Engineer: The target is carbonate dehydratase from Bacillus: MIGDVRIKDNVYVAPNVSIRADEGTPFYISSNTNLQDGVILHGLLNKYVSDGDKEYSIYIGNEVSVTHGALIHGPCYIGNKVFVGFKSIVYNAIIGEGTFISYNAVVTNGVRVSTNRFVPPGANIDTQEKADALFRVPKDDEEFAREVQRVNQEFPASYNLLFGSHRCSCGMPYNH

The starting minibinder is: MRYIITWADGTVETRDMSAFQDMMFLEEIEEEYGDISFKPVATSPQSYDILDADGNVIARIRIEEEQ

Analyst: All structures and outcomes here are computed predictions, with nothing measured in a lab.

Engineer: What happens with the binder mutations Ser18 to Lys, Ile63 to Asn and Glu65 to Asp?

Analyst: Predicted binding is far weaker. Originally, Ile63 in strand 5 rests against target Phe118, while loop residue Glu65 touches target Phe135 and hydrogen-bonds to the Arg136 backbone. Losing a hydrophobic side chain and shortening an acidic one may disrupt this patch, but the candidate has no reliable placement, and no mutation is isolated.

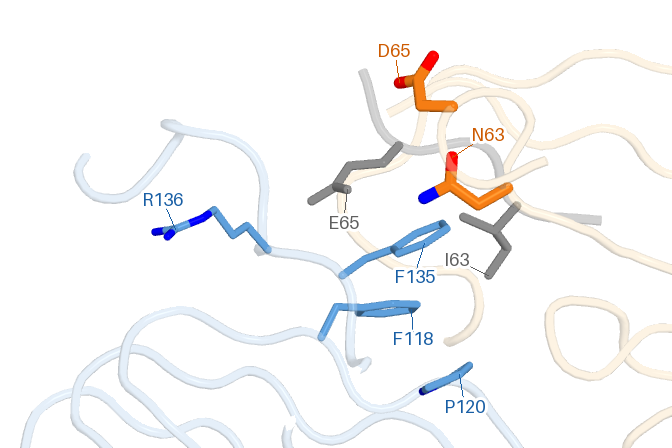
Ile63 to Asn and Glu65 to Asp, overlaid on the earlier pose, with old side chains gray, new ones orange, and target Phe118, Phe135 and Arg136 blue. Here and below, any dashes link polar atoms that lie close in one sampled model; a bond that most other predictions lack is treated as absent in the text.

Engineer: What about Pro40 to Leu, in strand 3?

Analyst: It ranks worse than the starting design. The proline only grazes target Gly122. Leucine may be too bulky there, though its binding arrangement is too uncertain to tell.

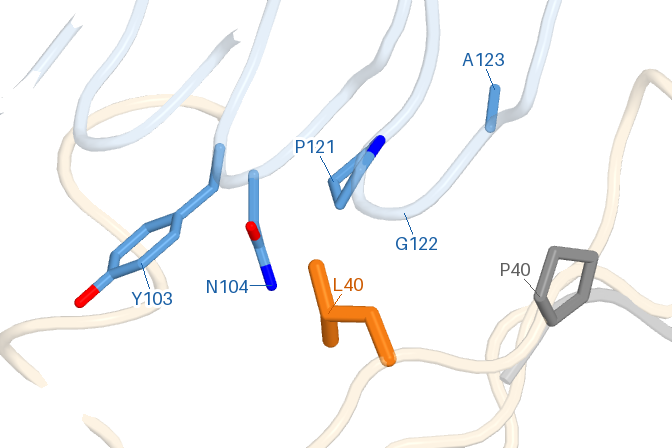
Pro40 to Leu, overlaid on the earlier pose, near target Pro121 and Gly122.

Engineer: And Phe20 to His with Leu26 to Asp, in helix 1?

Analyst: Predicted binding is about the same. His20 keeps target Phe83 and Phe100, trading Glu147, Met172 and Pro173 for Ala145. Asp26 keeps target Tyr103 but loses Pro121. The surviving aromatic contacts may explain why more polar residues are tolerated.

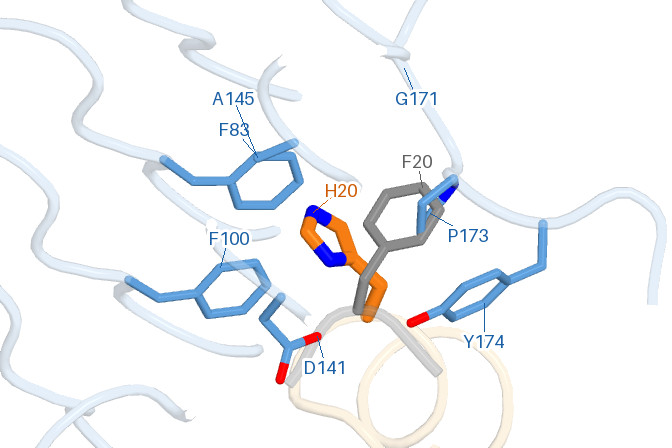
Phe20 to His beside target Phe83, Phe100 and Ala145.

Engineer: How does Pro40 to Tyr with Glu64 to Leu fare?

Analyst: This candidate is predicted to bind worse, with no dependable pose. A large residue at binder position 40 may again crowd target Gly122, but the mutation of Glu64, which brushes target Phe135, could also be responsible.

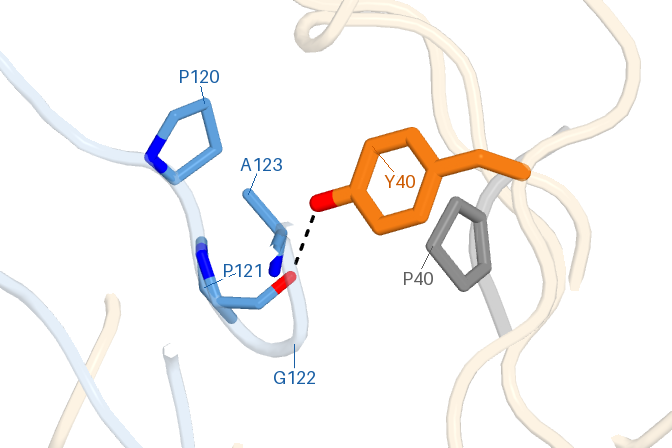
Pro40 to Tyr near target Pro121, Gly122 and Ala123.

Engineer: What does Glu64 to Asp do alone?

Analyst: It ranks worse. This strand 5 side chain keeps its charge and shortens by one carbon, yet the binder's placement becomes uncertain. Its marginal contact with target Phe135 doesn't explain that.

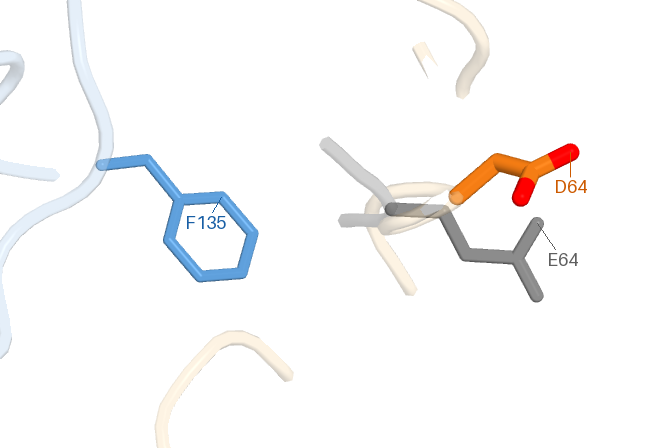
Glu64 to Asp beside target Phe135.

Engineer: How about Phe20 to Leu with Phe38 to Trp?

Analyst: Predicted binding is much weaker. Binder Phe20 normally sits against target Phe83 and Phe100, while Phe38, in strand 3, covers target Tyr103, Asn104, Pro121 and Gly122. Removing one ring or enlarging the other could spoil the fit, but no trustworthy pose shows which.

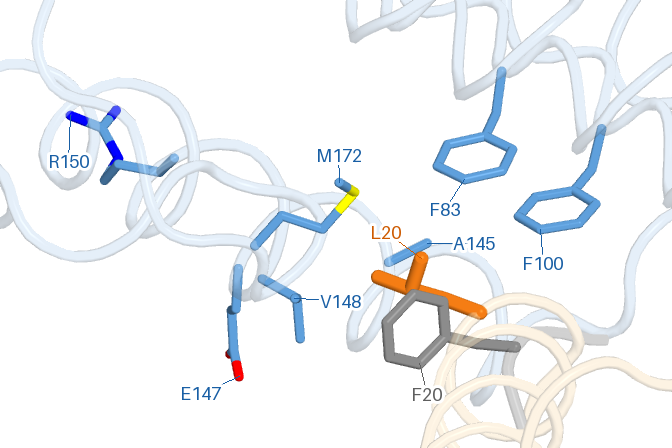
Phe20 to Leu among target Phe83, Phe100 and Glu147.

Engineer: What comes of Asp22 to His, Glu30 to Met and Gln46 to Asn?

Analyst: The ranking hardly moves. In helix 1, His22 meets target Pro121, while Met30 still touches target Tyr103 but gives up the hydrogen bond to it and the salt bridge with Lys87. Loop residue Asn46 adds a hydrogen bond to the target's Ala133 backbone. Gains and losses may cancel.

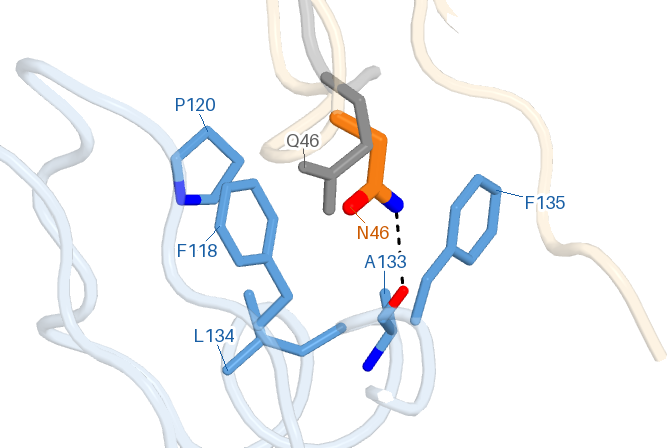
Gln46 to Asn near target Ala133 and Phe135.

Engineer: And Ala19 to Pro with Gln46 to His?

Analyst: Predicted binding is essentially unchanged, so the starting design remains the current lead. Pro19, in helix 1, touches target Phe100 and Phe118 as alanine does, and His46 preserves the contact with target Phe135.

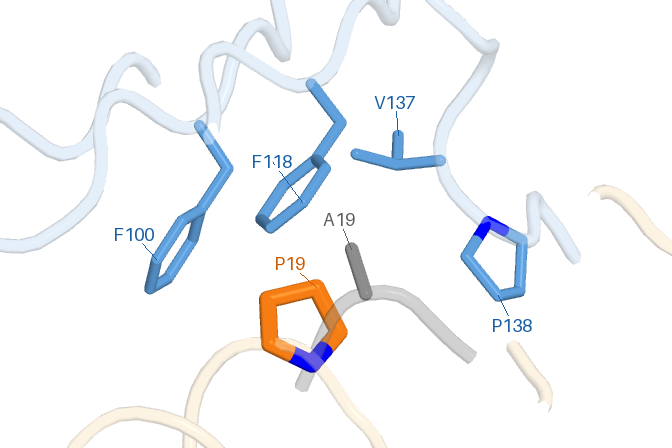
Ala19 to Pro beside target Phe100 and Phe118.

Engineer: What if Ala19 to Pro comes with Phe38 to Val and Pro45 to Leu?

Analyst: That candidate ranks better and becomes the current lead. Leu45 reaches from a binder loop to target Lys130, Ala133 and Leu134, where proline has no lasting contact. Pro19 adds target Pro138, and the smaller Val38 retains target Tyr103, Pro121 and Gly122. Broader nonpolar contact may help, though no single mutation can take the credit.

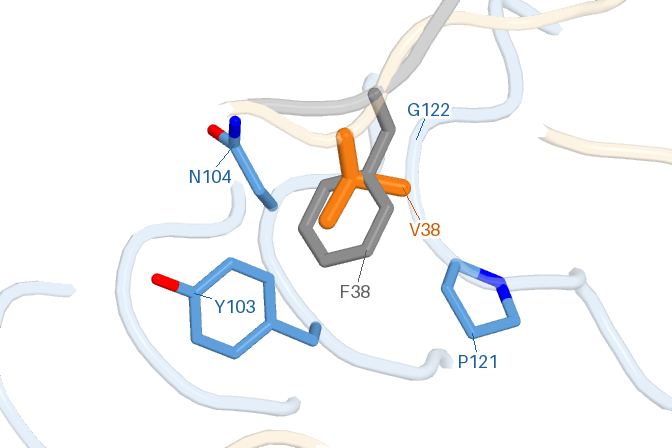
Phe38 to Val near target Tyr103, Asn104, Pro121 and Gly122.

Engineer: On that design, what does Gln46 to Tyr do?

Analyst: Predicted binding is stronger, and the mutation is carried forward. Glutamine touches only target Phe135. Tyrosine lies against target Phe118, Pro120, Leu134 and Phe135, and hydrogen-bonds to the backbones of Phe118 and Phe135. A ring bearing a hydroxyl seems to suit this hydrophobic patch with its accessible backbone, even though binder Leu45 loses target Ala133 and Leu134.

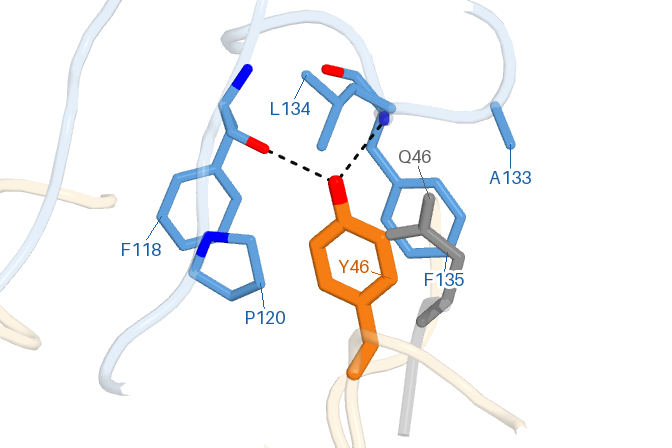
Gln46 to Tyr among target Phe118, Pro120, Leu134 and Phe135.

Engineer: How about Glu27 to Phe with Val38 to Leu?

Analyst: It ranks level with the current lead, and neither mutation is kept. Phe27, in helix 1, exchanges target Phe86 for Pro173. Leu38 meets the same target residues as valine, so its extra carbon appears to add little.

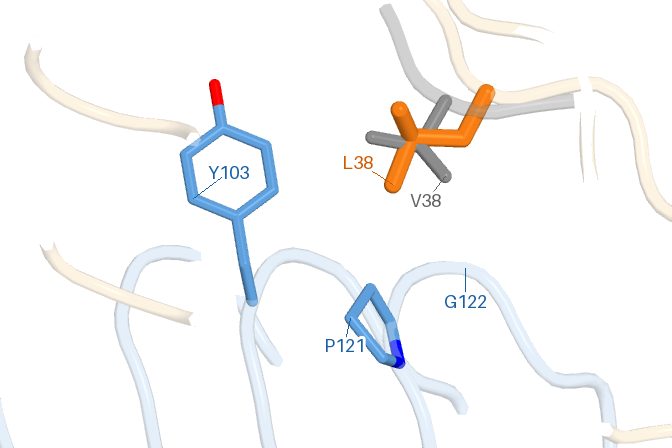
Val38 to Leu beside target Tyr103, Pro121 and Gly122.

Engineer: And Tyr3 to Phe with Pro40 to Gly?

Analyst: The pair is predicted to bind better, and both join the current lead. Phe3, in strand 1, settles against target Phe118, which tyrosine only skims. Gly40 forms a backbone-to-backbone hydrogen bond with target Gly122. Glycine is small and has the amide hydrogen that proline lacks, which may let strand 3 fit more closely. Hydrogen bonds also appear between the binder's Val38 backbone and target Asn104, and between binder Ser18 and target Glu147. The two mutations' contributions can't be separated.

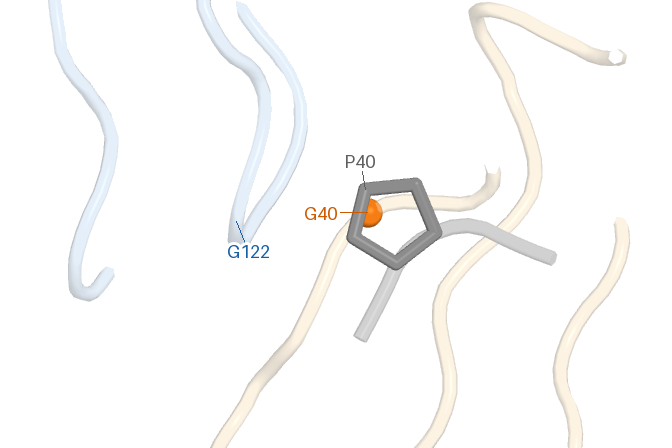
Pro40 to Gly beside target Gly122.

Engineer: What follows from Glu27 to Phe with Ile63 to Val?

Analyst: Predicted binding is weaker. Phe27 reaches target Phe86, Tyr103 and Phe155, and Val63 touches target Phe118 and Phe135. However, binder Ser18 and Pro19 both lose target Phe144, and Pro19 also loses target Pro138. Those losses may outweigh the new aromatic contacts.

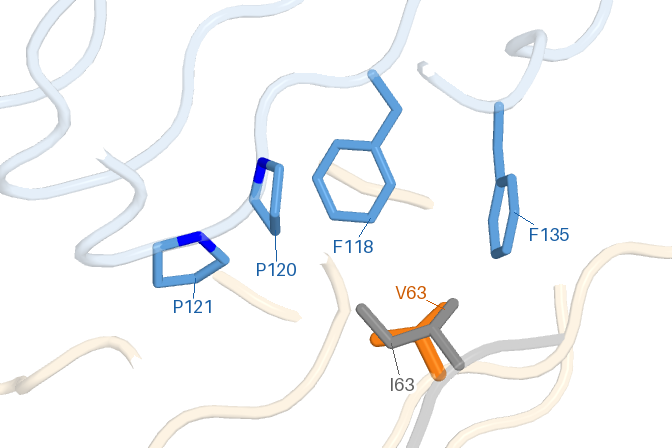
Ile63 to Val near target Phe118 and Phe135.

Engineer: And Glu27 to Phe and Ile63 to Val together with Glu31 to Met?

Analyst: This also ranks worse than the current lead. Binder position 31, in helix 1, makes no consistent contact either way. Phe27 touches target Phe86, while Val63 leaves target Phe118 for Phe135. Since Phe27 also occurs in a neutral candidate, shortening Ile63 is a plausible cause, though it is never tested alone.

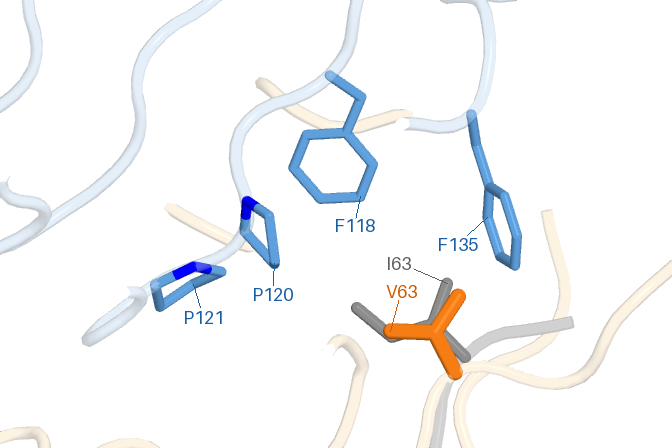
Ile63 to Val with target Phe118, Pro120, Pro121 and Phe135.

Engineer: What about Met1 to Lys, Ser18 to Arg and Glu30 to Gln?

Analyst: The candidate is predicted to bind far worse. Lys1, in strand 1, keeps target Phe118 and Phe135 and adds a hydrogen bond to the Arg136 backbone. Loop residue Arg18 forms a salt bridge with target Asp141 but abandons Phe144 and Glu147. Uncharged Gln30 loses target Lys87 and Tyr103. Met30 gives up the same salt bridge in an earlier neutral candidate, so that loss alone may not explain the drop.

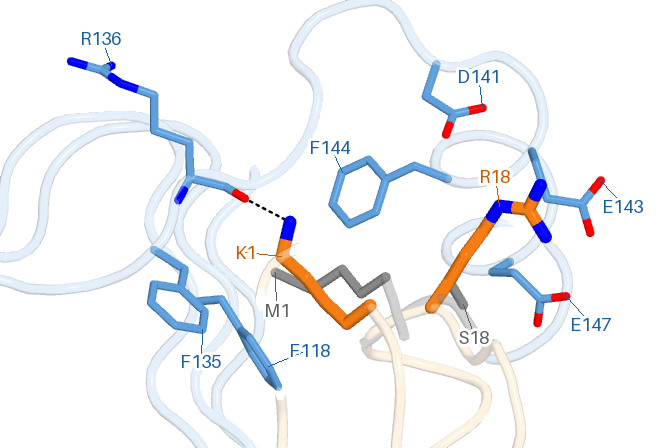
Met1 to Lys and Ser18 to Arg near target Phe118, Arg136, Asp141 and Phe144.

Engineer: Which design is best overall?

Analyst: The one carrying Tyr3 to Phe, Ala19 to Pro, Phe38 to Val, Pro40 to Gly, Pro45 to Leu and Gln46 to Tyr. It ranks far better than the start, with a confidently predicted interface: MRFIITWADGTVETRDMSPFQDMMFLEEIEEEYGDISVKGVATSLYSYDILDADGNVIARIRIEEEQ

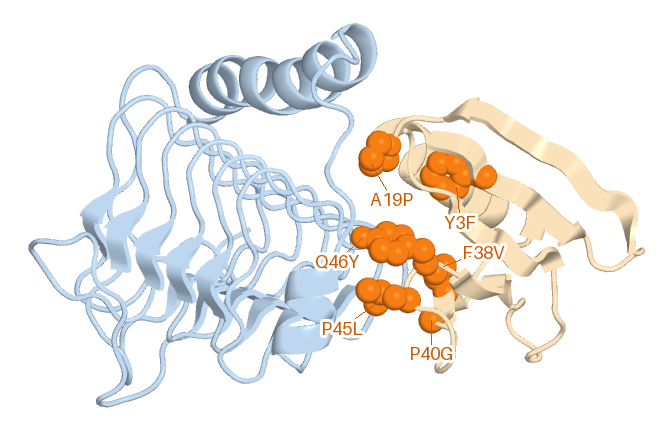
The final complex, with the target pale blue, the binder pale orange and mutated side chains as orange spheres.

Engineer: What does this target want from a binder?

Analyst: The predictions favor nonpolar cover for its aromatic surface. Binder Pro19, Phe20, Met23 and Met24 together cover target Phe83, Phe86, Phe100 and Phe144, while binder Met1, Phe3, Tyr46 and Ile63 surround target Phe118. Tyr46, combining a ring with hydrogen bonds to the target backbone, is the only gain traced to a single mutation.

They also favor a modest aliphatic residue at binder position 38 and glycine at 40, along target Pro121 and Gly122. Small, polar Ser18 pairs with target Glu147, and acidic Glu30 with target Lys87.

They disfavor bulk at binder position 40 and Asp at 64. Less certainly, because these mutations come in groups, they argue against shrinking Ile63 or making it polar, long basic residues at 18, and Leu20 paired with Trp38.